# Mutational analysis of a nanobody designed against a nuclear transport factor 2 family protein

Target, a nuclear transport factor 2 family protein from Alphaproteobacteria: MLIYTEMEAAMRTDDADRYAALLAENFEYVRHKSQDTIGREAMRNLLTKVWRPGNRTIEDLRCLYENDDILVVHTTLSFASGSREGAMIVHHKRDGLIVRAESGVSDLSDGARPGSVPQRIPTHSAAPGSGPIPHETSI

Starting nanobody, numbered sequentially along the chain: QVQLVESGGGLVQSGDSLRLSCTASGRTSLIDVTGWYRQAPGKRRELVADIFQNGSLEYADSVKGRFTISRDNTKDTVYLQMNSLKPEDTAVYYCNAVMERDIREYWGKGTQVTVSS

The two are predicted to dock like this:
Amino acid sequence: MLIYTEMEAAMRTDDADRYAALLAENFEYVRHKSQDTIGREAMRNLLTKVWRPGNRTIEDLRCLYENDDILVVHTTLSFASGSREGAMIVHHKRDGLIVRAESGVSDLSDGARPGSVPQRIPTHSAAPGSGPIPHETSI
Amino acid sequence: QVQLVESGGGLVQSGDSLRLSCTASGRTSLIDVTGWYRQAPGKRRELVADIFQNGSLEYADSVKGRFTISRDNTKDTVYLQMNSLKPEDTAVYYCNAVMERDIREYWGKGTQVTVSS
């Protein structure tokens, strides 16, 4: 079952509960630096705290690929703090729910940004909808 | 990293005021929300107040009108002004910072607030 359209709707409306409904009860988000995972309820709680109107802006959100087993998303976010990030997130699905997510995140915040953007050219126009969230709890 | 240090706890009497401070160090520009939590013995840790990077605030119902959260960005410090303290406010107060990048949450070690009757 394809879930990207529902994920996009949750992300664009800052709806943490709607996003958490896409997660399996045994969901694990992998945090590579601390070599641990966080579960569905921890993710819901953190997103509820940070997904507030005016606290973040989605600059780009695209579905790079989706089938029954995998959803891959790219997003670029800016935050009220002035920080910016680009993220690629791989979601593993089972029975139409996300059971595991992993991300690579690039810091775009180092302000001394040149007038030119690094050469990132989107090579993919994904299945219906655009990319998901890069969000991970750090509990 | 981010490190959070609380200060300002102590023993006070019912009706007194107290101000807690939480000073952040490290990559503090990435913090999206800073907040205060408290935990009384034998109870779950509960939210007291949050301050978001965009300036919005949130309070627990039990402290509305008595507690005020504020921020001084020049000192990377968030304050909790606690007025009209009650014995029910007795707890260890913890500073918490959350950043969406890398899904991170940081906790201080806590500061004890004790309100005698």

All structures and effects on binding were a prediction model's estimates, presumably reasonable but never measured.

## 1. L30S and I103N

In CDR1, L30 grazed target S83, while I103 in CDR3 packed against target Y29, I38 and L46 and made a backbone hydrogen bond to R31. Mutating both was predicted to impair binding severely, so the starting design remained the parent. No reliable pose emerged. Both mutations replaced hydrocarbon with a polar group, but their effects could not be separated here.

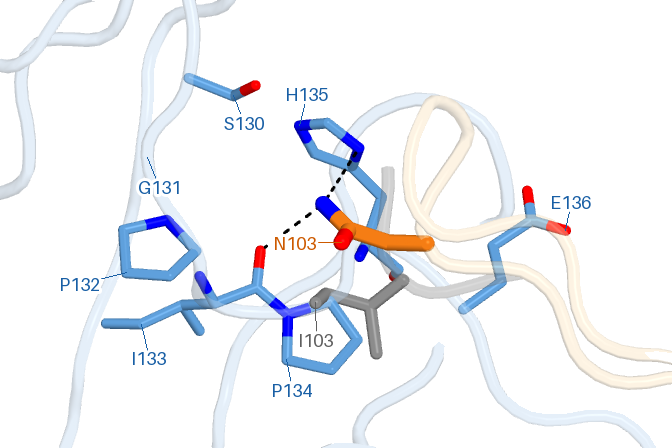
I103N near target residues S130 to E136, with the old side chain gray, the new one orange and the target's residues blue. Dashes in these pictures mark polar contacts in a single prediction; the discussion ignores those that don't recur across predictions.

## 2. E100V

E100, in CDR3, lay against target V50 and hydrogen-bonded to W51. Computed binding went down with E100V, which was discarded. The model could not place this variant confidently, plausibly because valine's side chain cannot form hydrogen bonds.

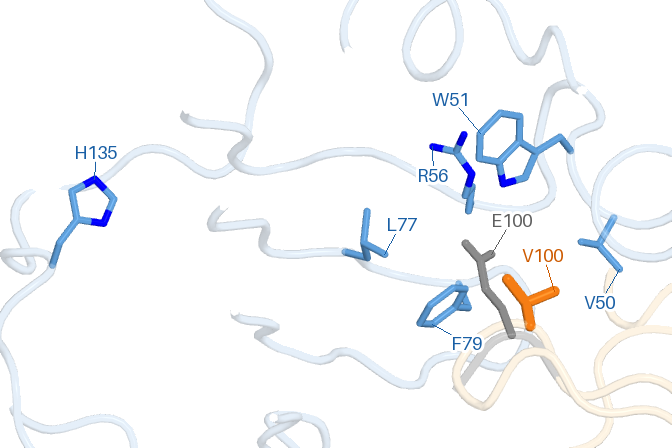
E100V with target V50, W51, R56 and F79.

## 3. E100D and I103V

This round shortened two CDR3 residues by one carbon each: E100, beside target V50 and W51, and I103, on target Y29, I38 and L46. The pair scored below the parent and was dropped. With the pose uncertain, neither mutation could yet be blamed.

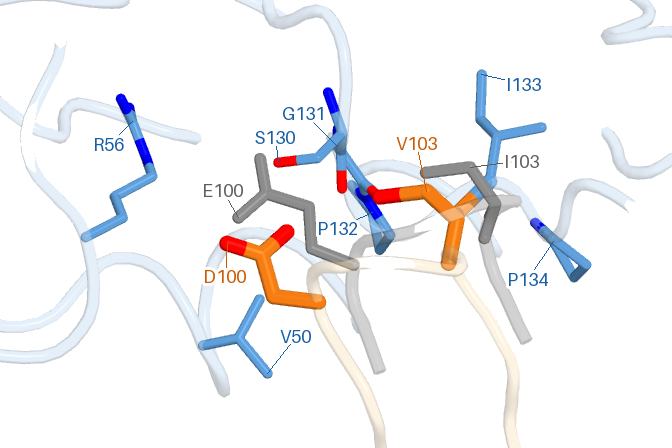
E100D and I103V with target V50, R56 and S130 to P134.

## 4. I103V

I103V was then made alone, trimming the side chain that rested on target Y29, I38 and L46. Predicted binding was essentially unchanged, and the parent was retained. Valine kept those contacts and the backbone bond to target R31, and added M43, although CDR2 lost contacts with target A80 and P53. This tolerance implicated E100D in round 3, suggesting that position 100 needed glutamate's reach as well as its charge.

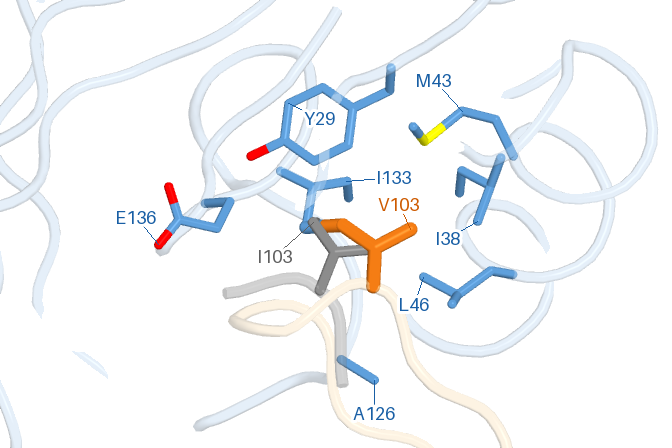
I103V with target Y29, I38, M43 and L46.

## 5. I103N

On its own, I103N put an amide where isoleucine had met the same hydrophobic target patch. It came out behind in the prediction and was rejected. No dependable pose was found, probably because burying an amide among nonpolar groups is costly. The loss was smaller than in round 1, hinting that L30S had also contributed there.

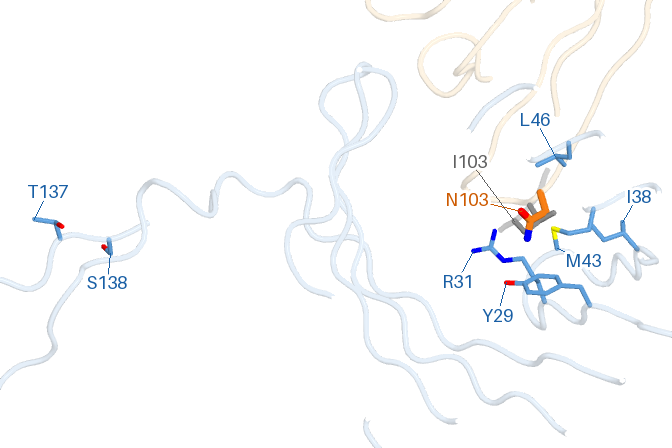
I103N with target Y29, R31, I38, M43 and L46.

## 6. V33D

V33, in CDR1, packed against target K49. V33D was expected to reduce affinity and was not kept. The pose was unresolved, so the reason remained speculative. Binder D50 already formed a salt bridge with that lysine, and a second acid may have repelled D50 while removing nonpolar packing.

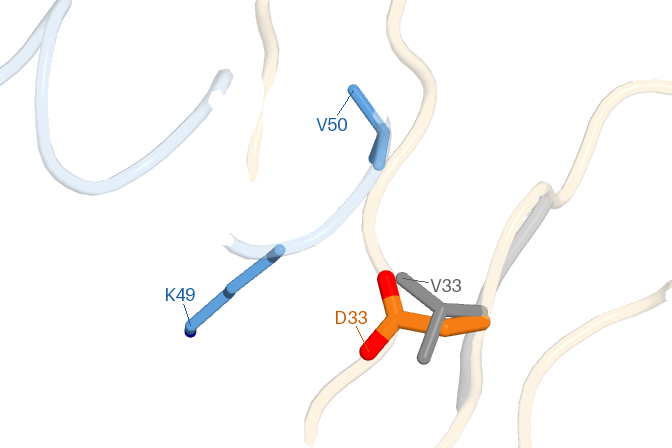
V33D with target K49 and V50.

## 7. R104K

R104, in CDR3, hydrogen-bonded to target S34 and lay against R31 despite their like charges. R104K scored below the parent in predicted binding and was set aside. It gave no trustworthy pose. Lysine preserved the charge but lacked the flat guanidinium group, which can stack on another arginine and may have offset the repulsion.

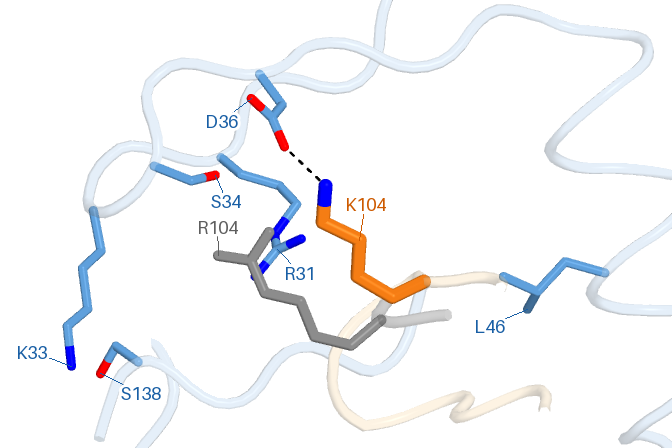
R104K with target R31, K33, S34 and D36.

## 8. M99Q

M99, also in CDR3, had no consistent contact with the target. M99Q was predicted to improve binding greatly, and the variant became the parent. Glutamine only brushed target L46, too little to explain the gain. An indirect effect on the loop's conformation was possible.

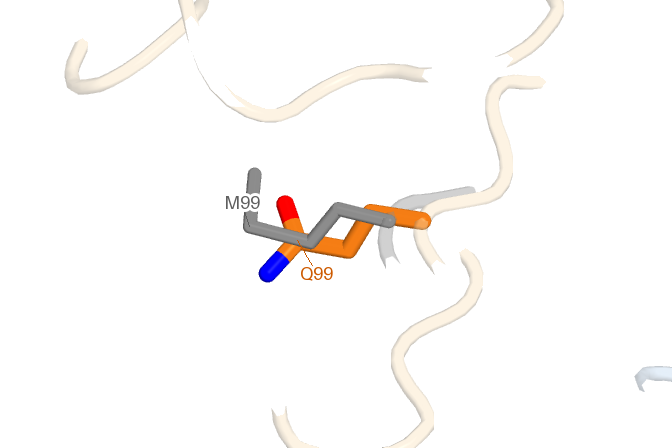
M99Q, with no target residue close enough to be drawn.

## 9. I103F

In this parent, I103 touched target Y29, I38, M43 and L46. Computed binding went up with I103F, which was carried forward. Phenylalanine retained these contacts and the backbone bond to target R31, and also reached L47. The larger nonpolar side chain probably filled the patch more completely.

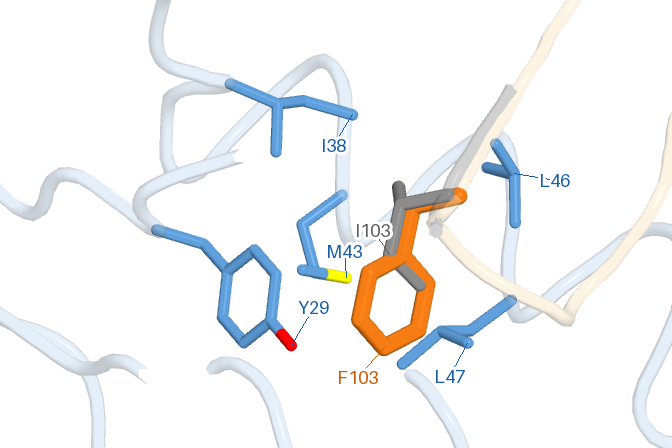
I103F with target Y29, I38, M43, L46 and L47.

## 10. L30W and R101H

L30 made only glancing contact with target S83. R101, in CDR3, formed salt bridges with target E85 and D107 and hydrogen-bonded to the R84 backbone. Together, the mutations came out ahead in the prediction, and both entered the parent.

W30 spread across target F79, S83, R84, E85 and D107, while H101 gave up the salt bridges but packed against and hydrogen-bonded to E85. Binder S29 gained backbone bonds to target S81 and S83, though F103 lost target I38. Tryptophan's broad footprint offered a plausible explanation, but neither mutation was tested alone.

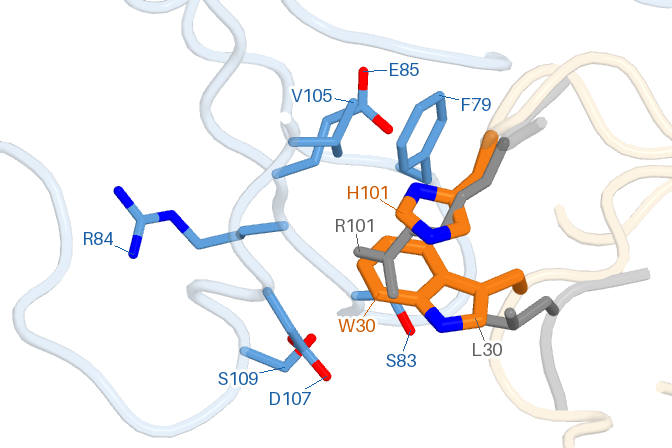
L30W and R101H with target F79, S83, R84, E85 and D107.

## 11. D32M and V98Y

D32 in CDR1 rested on target V50, and V98 in CDR3 on target L46, K49 and V50. Enlarging both was expected to reduce affinity sharply, and the parent stood. M32 additionally reached target N55 and F79, but Y98 lost K49, and binder E100 no longer packed on target W51. Crowding around V50 may have been responsible, through either mutation or both.

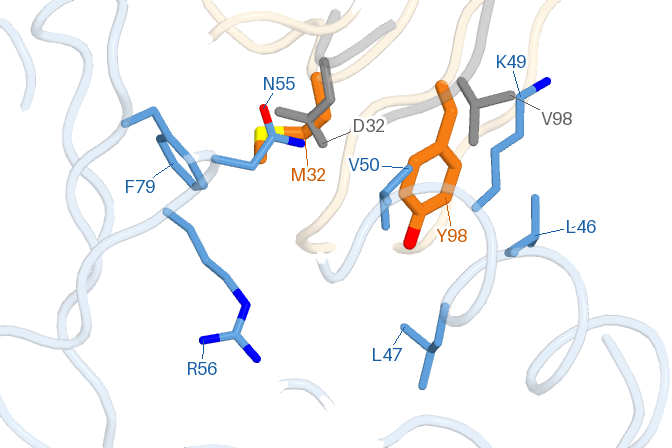
D32M and V98Y with target L46, K49, V50, N55 and F79.

## 12. V98A

V98A reduced the side chain lying on target L46, K49 and V50 to a methyl group. The variant scored level with the parent and was not adopted. Alanine made only faint contact with those residues, and target K49 exchanged its salt bridge with binder D50 for one with E105. Valine's packing therefore seemed dispensable, or was compensated by the rearrangement.

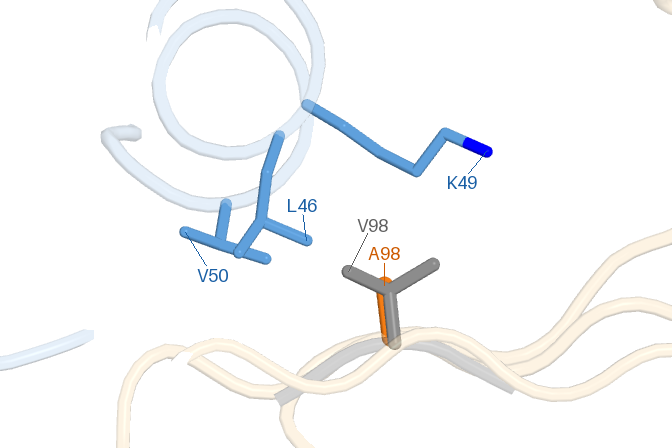
V98A with target L46, K49 and V50.

## 13. S29N and H101F

S29, in CDR1, made backbone hydrogen bonds to target S81 and S83, and H101 hydrogen-bonded to target E85. Computed binding fell steeply with the two mutations, so neither was kept. N29 merely skimmed both serines. F101 packed on target E85 and V105 without the hydrogen bond, and binder E100 lost its packing on target W51. Lost polar contacts at either position could have accounted for the decline.

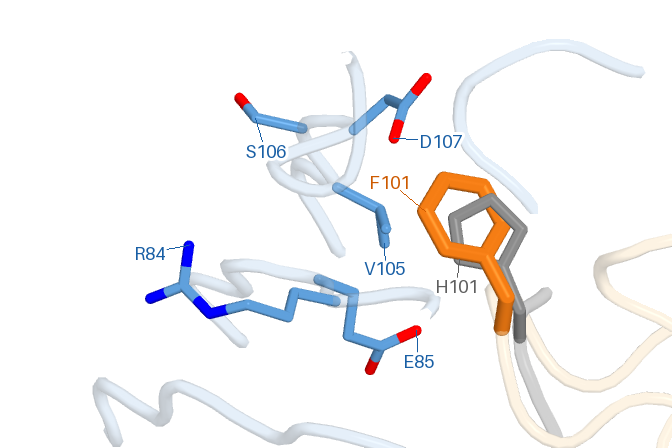
H101F with target R84, E85, V105 and D107.

## 14. F103H

F103 sat against target Y29, M43, L46 and L47. F103H came out far behind in the prediction, and phenylalanine stayed. Histidine touched target Y29, I38 and M43 but neither leucine, and binder W30 lost target F79, S83 and R84. Since asparagine had also fared poorly and valine had been tolerated, hydrophobicity appeared to matter more here than having a ring.

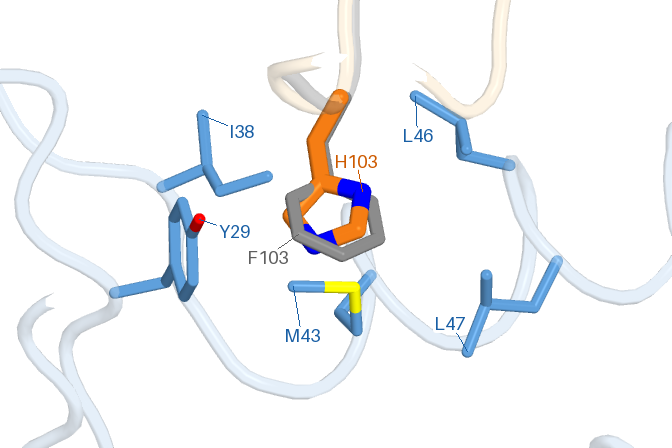
F103H with target Y29, I38, M43, L46 and L47.

## 15. D32Q

D32Q lengthened and neutralized the residue resting on target V50. It was predicted to impair binding substantially and was rejected. Glutamine kept V50 and added a hydrogen bond to target N55, but binder E100 again lost its packing on target W51. The resemblance to round 11 suggested that position 32 needed a short side chain, a negative charge, or both.

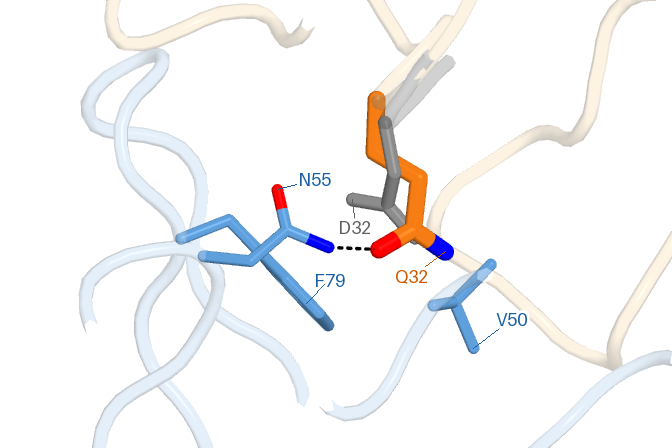
D32Q with target V50, N55 and F79.

## 16. W30Y

W30 covered target F79, S83, R84, E85 and D107. With W30Y, the design scored far below the parent, which was retained. Tyrosine packed only on S83, and the pose shifted. Binder S29 lost both backbone bonds, while D32 left target V50 for R52 and N55. The larger indole had probably held CDR1 in place.

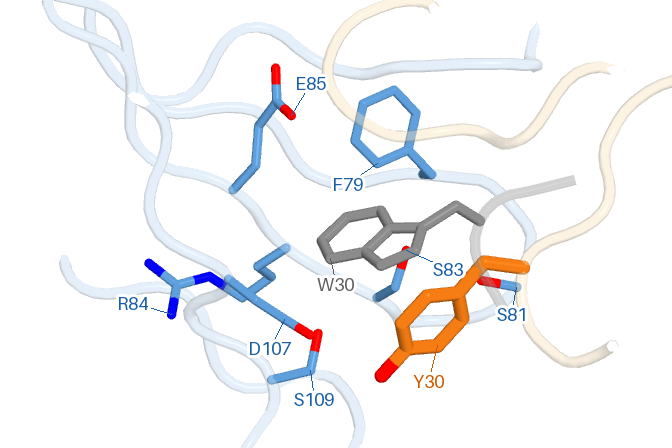
W30Y with target F79, S81, S83, R84, E85 and D107.

## The best design and the target's preferences

The best design came from round 10 and carried L30W, M99Q, R101H and I103F. Its interface was modelled confidently, and its predicted binding far exceeded that of the starting nanobody.

Final sequence: QVQLVESGGGLVQSGDSLRLSCTASGRTSWIDVTGWYRQAPGKRRELVADIFQNGSLEYADSVKGRFTISRDNTKDTVYLQMNSLKPEDTAVYYCNAVQEHDFREYWGKGTQVTVSS

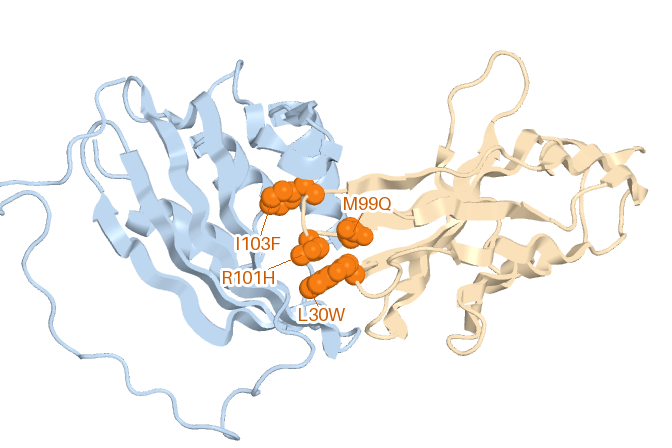
The final complex, with the target pale blue, the binder pale orange and side chains differing from the start shown as orange spheres.

The predictions favored two large hydrophobic anchors on the binder: phenylalanine at 103, against target Y29, M43, L46 and L47, and tryptophan at 30, across target F79, S83 to E85 and D107. They also favored glutamine at 99, for reasons the contacts did not reveal.

Around these, the model preferred E100 for reaching target W51 and R56, R104 beside target R31 and S34, and D32 and V33 against target V50 and K49. Binder S29 and H101 supplied hydrogen bonds, although their individual importance was unresolved. Binder Y37, D50 and N96 engaged target K49, and F52 and E58 engaged target R52, but none was mutated.

The predictions argued against polar residues at binder position 103, smaller ones at 30 and 100, longer neutral ones at 32, aspartate at 33 and lysine at 104. Position 98 tolerated alanine, whereas tyrosine appeared there only in a poorly scoring pair. Added contacts alone did not ensure better predicted binding, particularly when existing ones were disturbed.